Designing a minibinder for an Alteromonas diguanylate cyclase

A phenylalanine juts from a helix of the target, a diguanylate cyclase from Alteromonas, offering its ring to a 66-residue, three-helix binder. Nearby lie a few strands and a long helix mixing leucines with charged residues. All structures and binding effects here are model predictions, and experiments might tell a different story.

Target sequence: MKDDKLDLFPSLLLVSDLDSGNINFCNKDALDLLGYSREGVTDSNVSNIISRASLIFFESYVRPSLLDSGRFSELQLTVITAQHERIPILANVILHGEQLYWSMHTAKSRDKLYQELIEVRDSLELKTDELTLLSRLDPLTNLLNRRAASADIRKLLDQVNRKFVPVSFLLIDIDFFKNINDKHGHDIGDEVIGVLSHTLKTATRKTDVVARWGGEEFLIVLYNSTQDNARLYCKYLHERIAELRYSRADNITVSIGVTQIPMPQHNTVLQVETLIKEADDALYRAKGEGRNRTIFHTDRHAKI

Starting binder: DEFEEKLQEALDKAKKLKKKLKNGEKWTDSDYFELAKVSQALFQLYKKVSGKDKEYFRELLKGFKE

Computed backbone of the complex, before any changes:
Amino acid sequence: MKDDKLDLFPSLLLVSDLDSGNINFCNKDALDLLGYSREGVTDSNVSNIISRASLIFFESYVRPSLLDSGRFSELQLTVITAQHERIPILANVILHGEQLYWSMHTAKSRDKLYQELIEVRDSLELKTDELTLLSRLDPLTNLLNRRAASADIRKLLDQVNRKFVPVSFLLIDIDFFKNINDKHGHDIGDEVIGVLSHTLKTATRKTDVVARWGGEEFLIVLYNSTQDNARLYCKYLHERIAELRYSRADNITVSIGVTQIPMPQHNTVLQVETLIKEADDALYRAKGEGRNRTIFHTDRHAKI
Amino acid sequence: DEFEEKLQEALDKAKKLKKKLKNGEKWTDSDYFELAKVSQALFQLYKKVSGKDKEYFRELLKGFKE
């Protein structure tokens, strides 16, 4: 950033993209508080620097208000530093163009009542985070969480490296899930995730991996599954999901990105991260081509 | 009157969240959203608090912590 004047302000200043949450700018005070270098912050997202409760509140309540009125004042947030410290922040946010301009101040106060409010909130969030770290299962769905699924997949890849078996990776994302939460609330969003998760679980075998990979993302790893088998499976899955019932009349659809473990070659090393990236790229294309579909990483026209 | 009702309502919601944790249950996204709503509501009440209501507020938080 070439404008050193913004570094002179005794406020925490930050600019982020409205839709993606990517951070484009932090002034010196913001960088110092967050514990990031100026270069490091360009790889960061607002979702990575605020608590989960702050993020969900922002997405469900603050964002609609910003889209309607162009600003939000006195937003209470918890910031998470690079050192994993929790810092209470009071923010004013302005929407201009497709960017959010944040003016933030630490909520340091000698007022004991305010500090007690912060302590109540923080102690509850830290405890639930602790319980999550100790579990292999996602609390809403009882599917594997991302951490546990990654560990199981690494073991699977070690086995495939010794004796090849065809394996397919399916990354699944609920179409327009944010709209469901915006329209019906998070209780209904949780219901949708629950019914989808049950469908995915019943559609897999014991040897398969089925996990909640993100908030609205799921991963299925089909053991001993050729690309042709995965195509038929995805078709079946779309049909099952189209028949789902929950407490609202809205249809649910998903987009699926698929990749296949390559045939073993001399000195080939299989990595979970590479396979997930391939599936994610295919998923991105499925969303871009109209959603409610499956794209394979190897599909030629999808690469263009 | 209105202050005390809103404060009690917010803390009752927080107690439900605390009870889930005591039972070994992890929070869903709806629980996180509820915490954020409660936190924001408590902050708005804090901004308005004065005199006798401030002492009442502090007593209720003290009881909630234990």
């Amino acid at each position: 950033m070439k404008d050193d004047k913004l570094d002179l302000f005794p406020s925490l200043l930050l600019v982020s993209d409205l839709d993606s949450g990517n951070i484009n700018f932090c002034n010196k005070d913001a960088l110092d508080l967050l514990g990031y270098s100026r270069e490091g912050v360009t790889d960061s997202n607002v979702s990575n620097i605020i608590s989960r409760a702050s993020l969900i509140f922002f997405e469900s309540y603050v964002r609609p208000s910003l889209l309607d009125s162009g600003r939000f004042s006195e937003l209470q947030l918890t910031v998470i530093t690079a050192q994993h410290e929790r810092i209470p922040i009071l923010a004013n946010v302005i929407l201009h163009g497709e960017q959010l301009y944040w003016s933030m101040h630490t909520a340091k106060s000698r007022d004991k009542l305010y500090q007690e409010l912060i302590e109540v909130r923080d102690s509850l969030e830290l405890k639930t985070d602790e319980l999550t770290l100790l579990s292999r299962l996602d609390p809403l769905t009882n599917l594997l969480n991302r951490r546990a699924a990654s560990a199981d997949i690494r073991k699977l890849l070690d086995q495939v490296n010794r004796k090849f078996v065809p394996v397919s990776f399916l990354l699944i994302d609920i179409d327009f899930f944010k709209n469901i939460n915006d329209k019906h609330g998070h209780d209904i969003g949780d219901e949708v995730i629950g019914v989808l998760s049950h469908t995915l679980k019943t559609a897999t075998r014991k040897t398969d991996v089925v996990a909640r990979w993100g908030g609205e993302e799921f991963l299925i790893v089909l053991y001993n599954s050729t690309q042709d088998n995965a195509r038929l499976y995805c078709k079946y899955l779309h049909e099952r999901i189209a028949e789902l019932r929950y407490s609202r009349a809205d249809n649910i659809t998903v987009s699926i990105g698929v990749t296949q473990i390559p045939m073993p070659q001399h000195n080939t090393v299989l990595q979970v991260e590479t396979l997930i990236k391939e599936a994610d790229d295919a998923l991105y294309r499925a969303k871009g081509e109209g959603r409610n579909r499956t794209i394979f990483h190897t599909d030629r026209h999808a690469k263009i | 009157d209105e202050f005390e009702e809103k404060l009690q309502e917010a803390l009752d919601k927080a107690k439900k969240l605390k009870k889930k944790l005591k039972n070994g249950e992890k929070w869903t996204d709806s629980d996180y959203f509820e915490l954020a709503k409660v936190s924001q509501a408590l902050f708005q009440l804090y901004k308005k608090v004065s005199g006798k209501d401030k002492e009442y507020f502090r007593e209720l938080l003290k009881g909630f912590k234990e």

That ring is the target's Phe57, and the binder's second helix lies across it. The binder's first and third helices rest on the long helix, around target Leu124 and Leu117 respectively. Each round makes substitutions in the current lead, the best design so far, and is judged against it.

Round one changes glutamine 40 to alanine and lysine 65 to arginine, and predicted affinity is about the same. In the second helix, Ala40 gives up the glutamine's packing on target Phe57 and its hydrogen bonds to the backbone of Glu74 and Gln76. In the third, Arg65 keeps the salt bridge to target Glu119. Those hydrogen bonds appear dispensable, and the starting design stays.

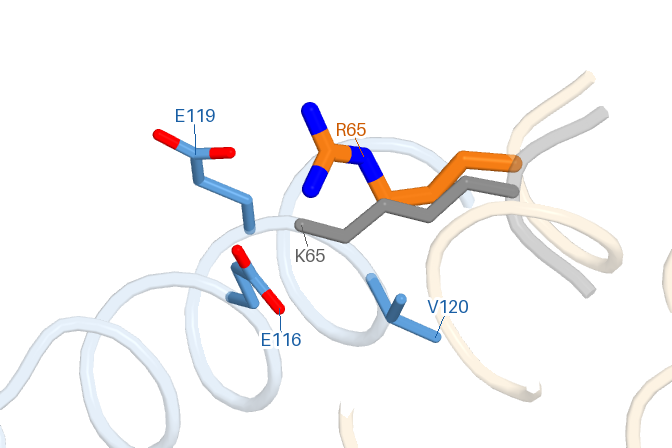
Lysine 65 to arginine near target Glu119 and Val120, with the old side chain gray, the new one orange and target residues blue. Throughout, dashed lines are the polar contacts of just the one model drawn; a bond that most other predictions lack is treated as absent in the text.

Next come lysine 18 to glutamine, phenylalanine 43 to tryptophan and arginine 58 to leucine, which leave computed binding essentially level. Gln18 still touches target Leu124, and Trp43 covers the same Gln76, Leu90 and Tyr114 as the smaller ring. Leu58 sheds both a repulsion from target Lys112 and a salt bridge to Glu116, which may cancel. None is kept.

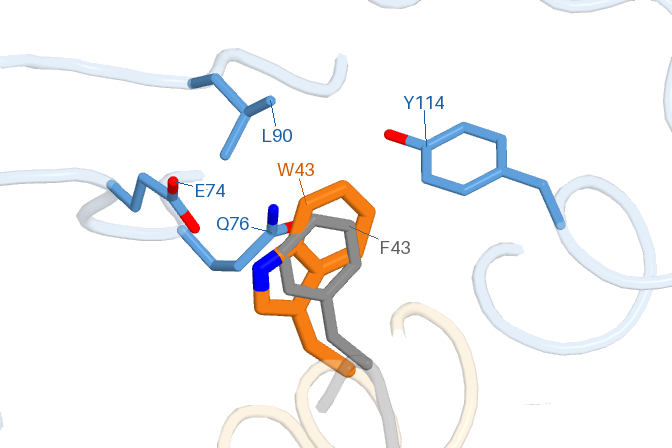
Phenylalanine 43 to tryptophan beside target Gln76, Leu90 and Tyr114.

With glutamine 40 to tyrosine, glutamine 44 to tyrosine and tyrosine 46 to methionine, all in the second helix, predicted affinity falls sharply. The binder cannot be placed reliably, so only the old contacts guide us. Tyr46 hydrogen-bonds to target Asp111 and lies against Leu113, Tyr114 and Leu117. Methionine lacks both ring and hydroxyl, although crowding by the new tyrosines could also contribute.

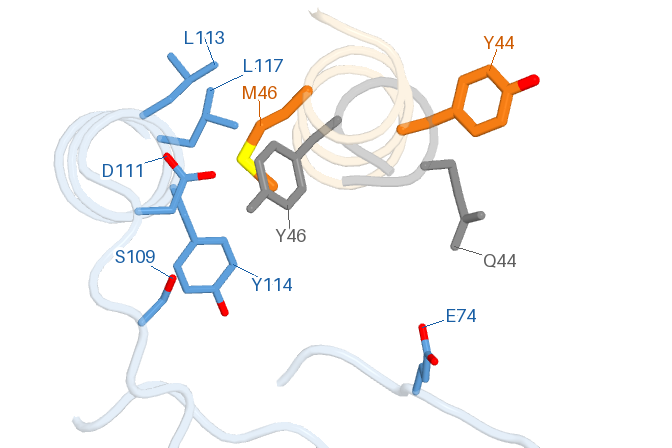
Tyrosine 46 to methionine and glutamine 44 to tyrosine, with target Glu74, Asp111, Tyr114 and Leu117.

Round four pairs serine 30 to glycine with leucine 35 to aspartate, and the modelled interaction gets weaker. Gly30, near the start of the second helix, loses the serine's hydrogen bonds to target Asp187 and Asp190. Asp35 replaces packing against target Glu125 with a like charge. Either could cost something, and the pair is dropped.

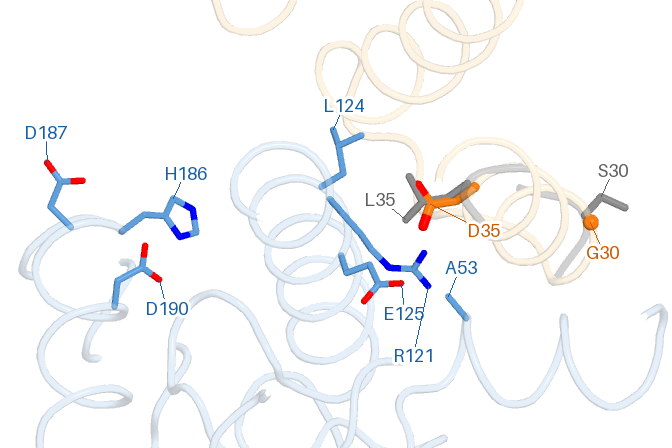
Leucine 35 to aspartate and serine 30 to glycine, with target Glu125, Asp187 and Asp190.

Leucine 35 to aspartate returns with phenylalanine 33 to isoleucine and serine 39 to threonine, and computed binding hardly moves. Ile33 holds target Ile56 and Ser60 but loses Phe57 and His186, while Thr39 settles against Arg121. Asp35 still faces Glu125, so either that repulsion is tolerable and Gly30 was the earlier problem, or its companions compensate here. The lead is unchanged.

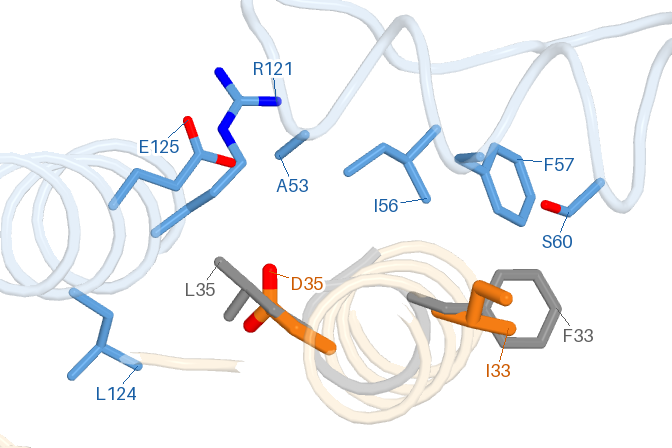
Phenylalanine 33 to isoleucine and leucine 35 to aspartate, with target Ile56, Phe57 and Glu125.

When leucine 42 goes to methionine and lysine 54 to alanine, predicted affinity falls. Met42 packs against target Leu117 as leucine does, but Ala54, in the third helix, cannot make the salt bridge to Asp111. That lost charge pair is the likelier cause, though methionine's flexibility may play a part.

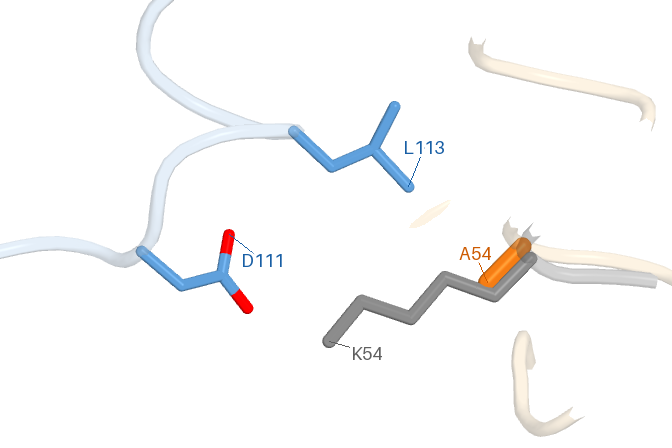
Lysine 54 to alanine near target Asp111 and Leu113.

Round seven takes phenylalanine 43 to tyrosine and glutamine 44 to glutamate, and the modelled interaction gets stronger. Tyr43 keeps the ring's packing on target Gln76, Leu90 and Tyr114 and adds a hydrogen bond to Glu74. Gln44 only grazed Glu74, and Glu44 makes no lasting contact. A hydroxyl suited to this partly polar patch is the plausible explanation, since tryptophan's extra bulk brought no evident gain. Both substitutions enter the lead.

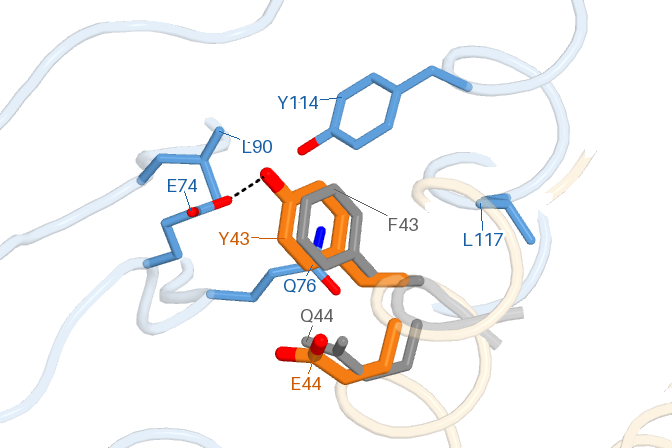
Phenylalanine 43 to tyrosine and glutamine 44 to glutamate, with target Glu74, Gln76, Leu90 and Tyr114.

Changing tryptophan 27 to glutamine alone sends computed binding down. From the loop between the first two helices, the indole rests on target Leu124 and Thr128, whereas glutamine finds no stable contact. This spot seems to need a broad, largely nonpolar side chain, and Trp27 stays.

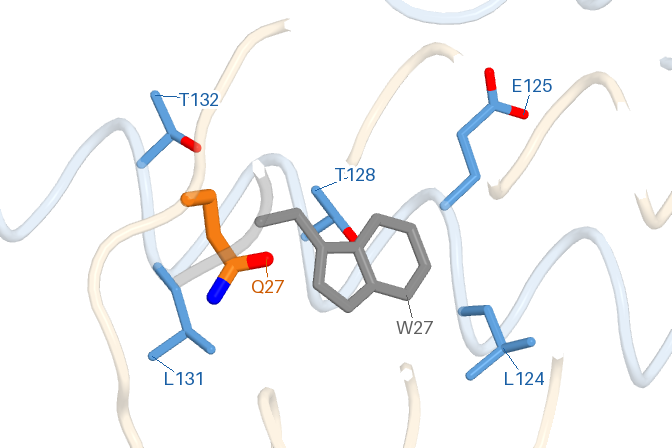
Tryptophan 27 to glutamine beside target Leu124 and Thr128.

After leucine 17 to aspartate and phenylalanine 64 to methionine, predicted affinity falls steeply. No dependable binding arrangement emerges. Phe64 had rested on target Val120, but Leu17, in the first helix, had no lasting target contact. A charge there may disturb the binder's own fold, though the loss of the ring cannot be excluded.

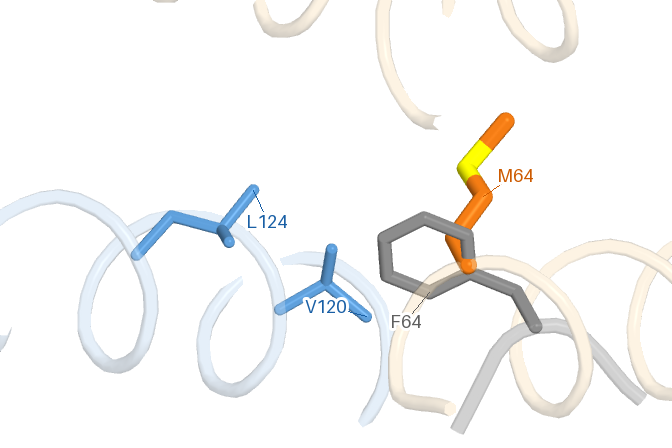
Phenylalanine 64 to methionine near target Val120 and Leu124.

Round ten introduces alanine 14 to glutamate and serine 39 to glutamate, and the modelled interaction gets much weaker. Again the binder's position is uncertain. Ala14 had brushed target Leu124, and Ser39 had packed against Arg121. Glutamate beside arginine sounds attractive, but these small residues may occupy spaces where a long, charged side chain would be cramped and cut off from water.

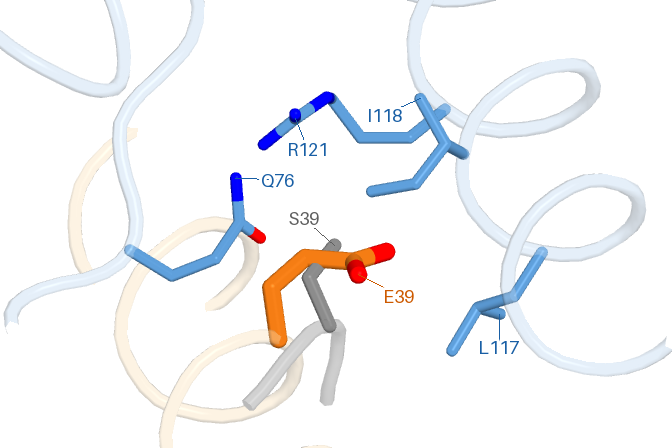
Serine 39 to glutamate among target Gln76, Leu117, Ile118 and Arg121.

With alanine 14 to leucine on its own, predicted affinity rises markedly. Leu14 reaches from the first helix to target Val120 as well as Leu124, but only lightly, and binder Lys65 regains packing on Val120. These contacts hardly explain so large a gain. Leucine may fill a nonpolar gap and steady the binder's helices, which would also fit the earlier result with glutamate. Leu14 joins the lead.

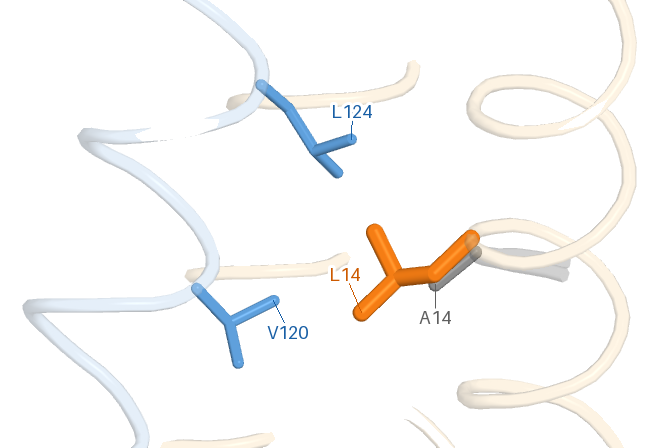
Alanine 14 to leucine beside target Val120 and Leu124.

The next round combines leucine 21 to isoleucine, threonine 28 to tyrosine and glutamine 40 to tryptophan, and computed binding goes down. Ile21 keeps the same partners, and Tyr28 adds target Pro139 to its contact with Leu140. Trp40 packs on target Phe57, Phe72 and Glu74 without the glutamine's hydrogen bonds, while binder Lys37 loses Phe57 and Tyr43 loses Leu90. Since alanine was tolerated at 40, bulk is a likelier culprit than the missing bonds. All three are discarded.

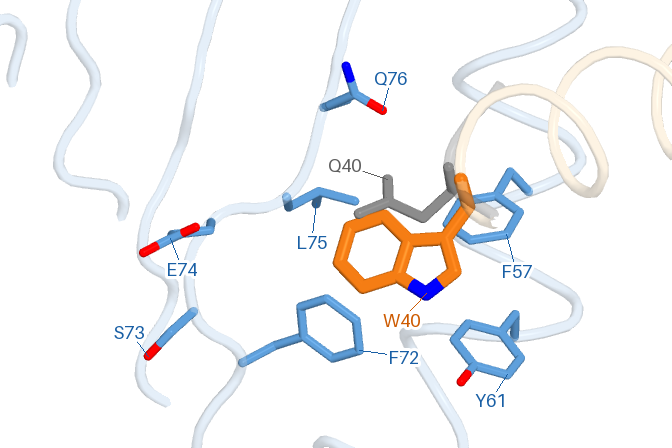
Glutamine 40 to tryptophan among target Phe57, Phe72, Glu74 and Gln76.

Alanine 36 to methionine together with tyrosine 46 to valine makes the modelled interaction weaker. Met36 keeps target Ala53 and Phe57 and extends to Arg121. Val46 retains only Leu113, losing Tyr114, Leu117 and the hydrogen bond to Asp111. That loss probably matters, though the larger residue at 36 may also nudge neighbours away, as binder Phe33 loses target Ile56.

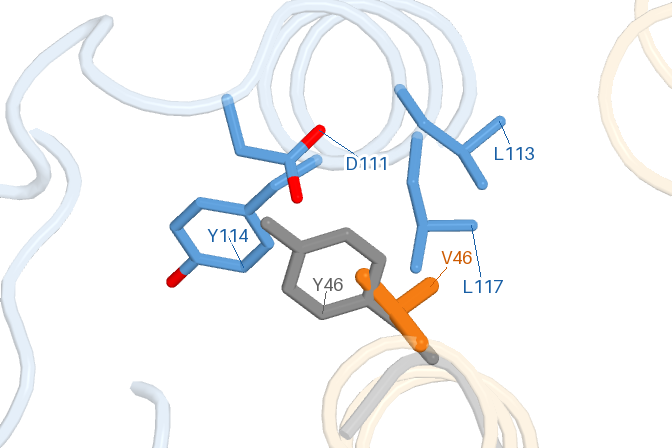
Tyrosine 46 to valine, with target Asp111, Leu113, Tyr114 and Leu117.

For alanine 36 to glycine alone, predicted affinity holds roughly steady. The methyl's packing on target Ala53 and Phe57 dwindles to a faint touch on Phe57, while binder Tyr32 gains a hydrogen bond to Thr128. The methyl seems to add little overall, and the lead keeps alanine.

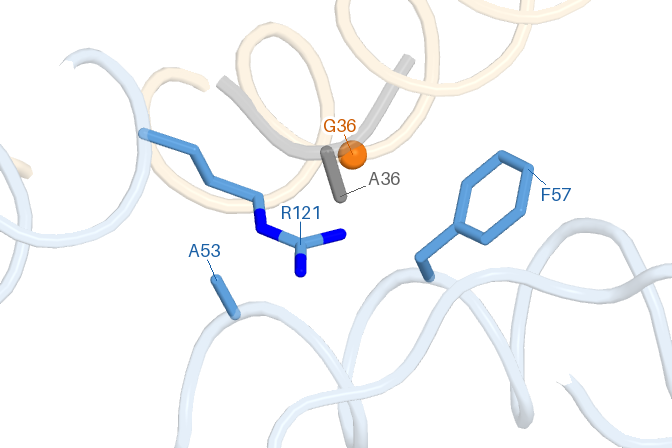
Alanine 36 to glycine near target Ala53, Phe57 and Arg121.

Round fifteen brings glutamate 25 to valine, tryptophan 27 to tyrosine and alanine 36 to tyrosine, and computed binding goes down a long way. Val25 skims target Leu131 as before, and Tyr27 preserves the tryptophan's contacts. Tyr36 reaches many new partners, hydrogen-bonding to target Thr78 and Glu125, but binder Tyr32 loses Arg52 and Phe33 loses Ile56. The ring may wedge the second helix out of place, although the loop substitutions could share the blame.

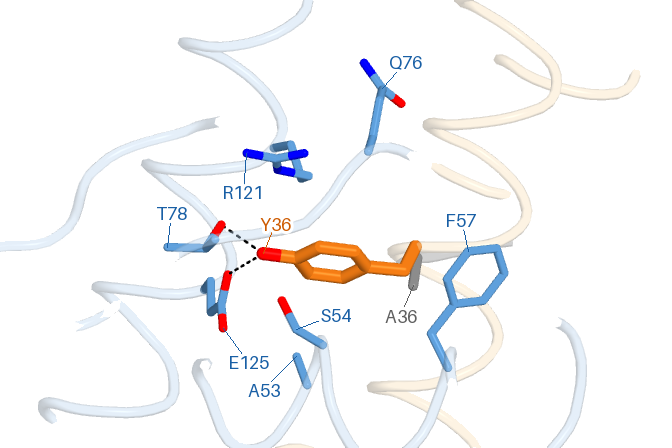
Alanine 36 to tyrosine among target Ala53, Phe57, Thr78, Arg121 and Glu125.

With leucine 21 to isoleucine, lysine 26 to alanine and lysine 37 to phenylalanine, predicted affinity rises. Ile21 packs on target Leu124, Lys127 and Thr128 just as leucine does. Ala26 gives up the loop lysine's contacts, including a hydrogen bond to target Ser135. Phe37 keeps target Phe57 and adds Tyr61. Its ring among these aromatics is the likeliest source of the gain, though it is never tested alone. All three are carried forward.

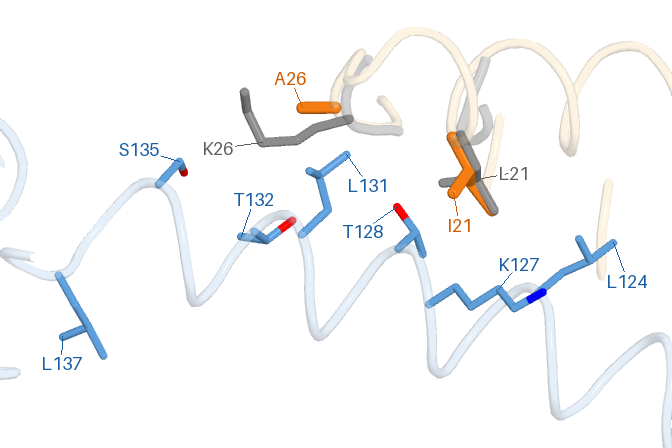
Leucine 21 to isoleucine and lysine 26 to alanine, with target Leu124, Lys127, Thr128 and Ser135.

This design is the best of the run, with a confidently modelled interface and much stronger predicted binding than the start. It carries Leu14, Ile21, Ala26, Phe37, Tyr43 and Glu44.

Final binder: DEFEEKLQEALDKLKKLKKKIKNGEAWTDSDYFELAFVSQALYELYKKVSGKDKEYFRELLKGFKE

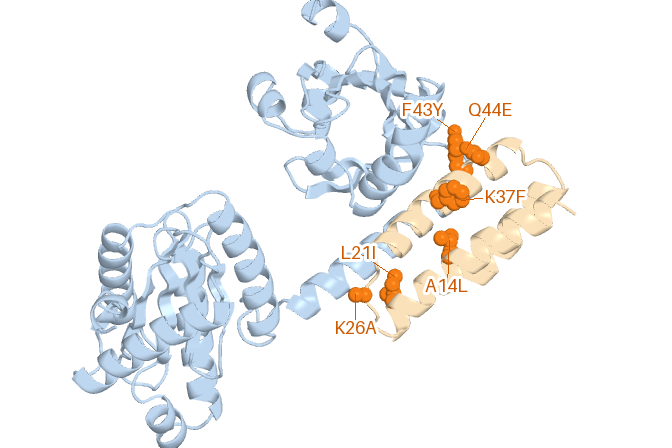
The final complex, target pale blue and binder pale orange, with side chains that differ from the start as orange spheres.

Along the target's long helix, the predictions favor nonpolar cover from binder Leu14, a leucine or isoleucine at 21 and Trp27, gathered around target Val120, Leu124 and Thr128. Leu14 and Trp27 have the clearest support, each from a single substitution. Near target Asp111, they favor binder Tyr46 for its ring and hydroxyl and Lys54 for its positive charge. At the strands, binder Tyr43 combines packing with a hydrogen bond to target Glu74, and over target Phe57 and Tyr61, an aromatic residue at binder position 37 appears welcome.

The predictions also favor keeping binder positions 36 and 39 small, and avoiding large rings at 40 and acidic residues at 14 and 17, although these cautions rest on combined substitutions. Extra contacts seem worth having only when the neighbouring side chains can stay seated on the target.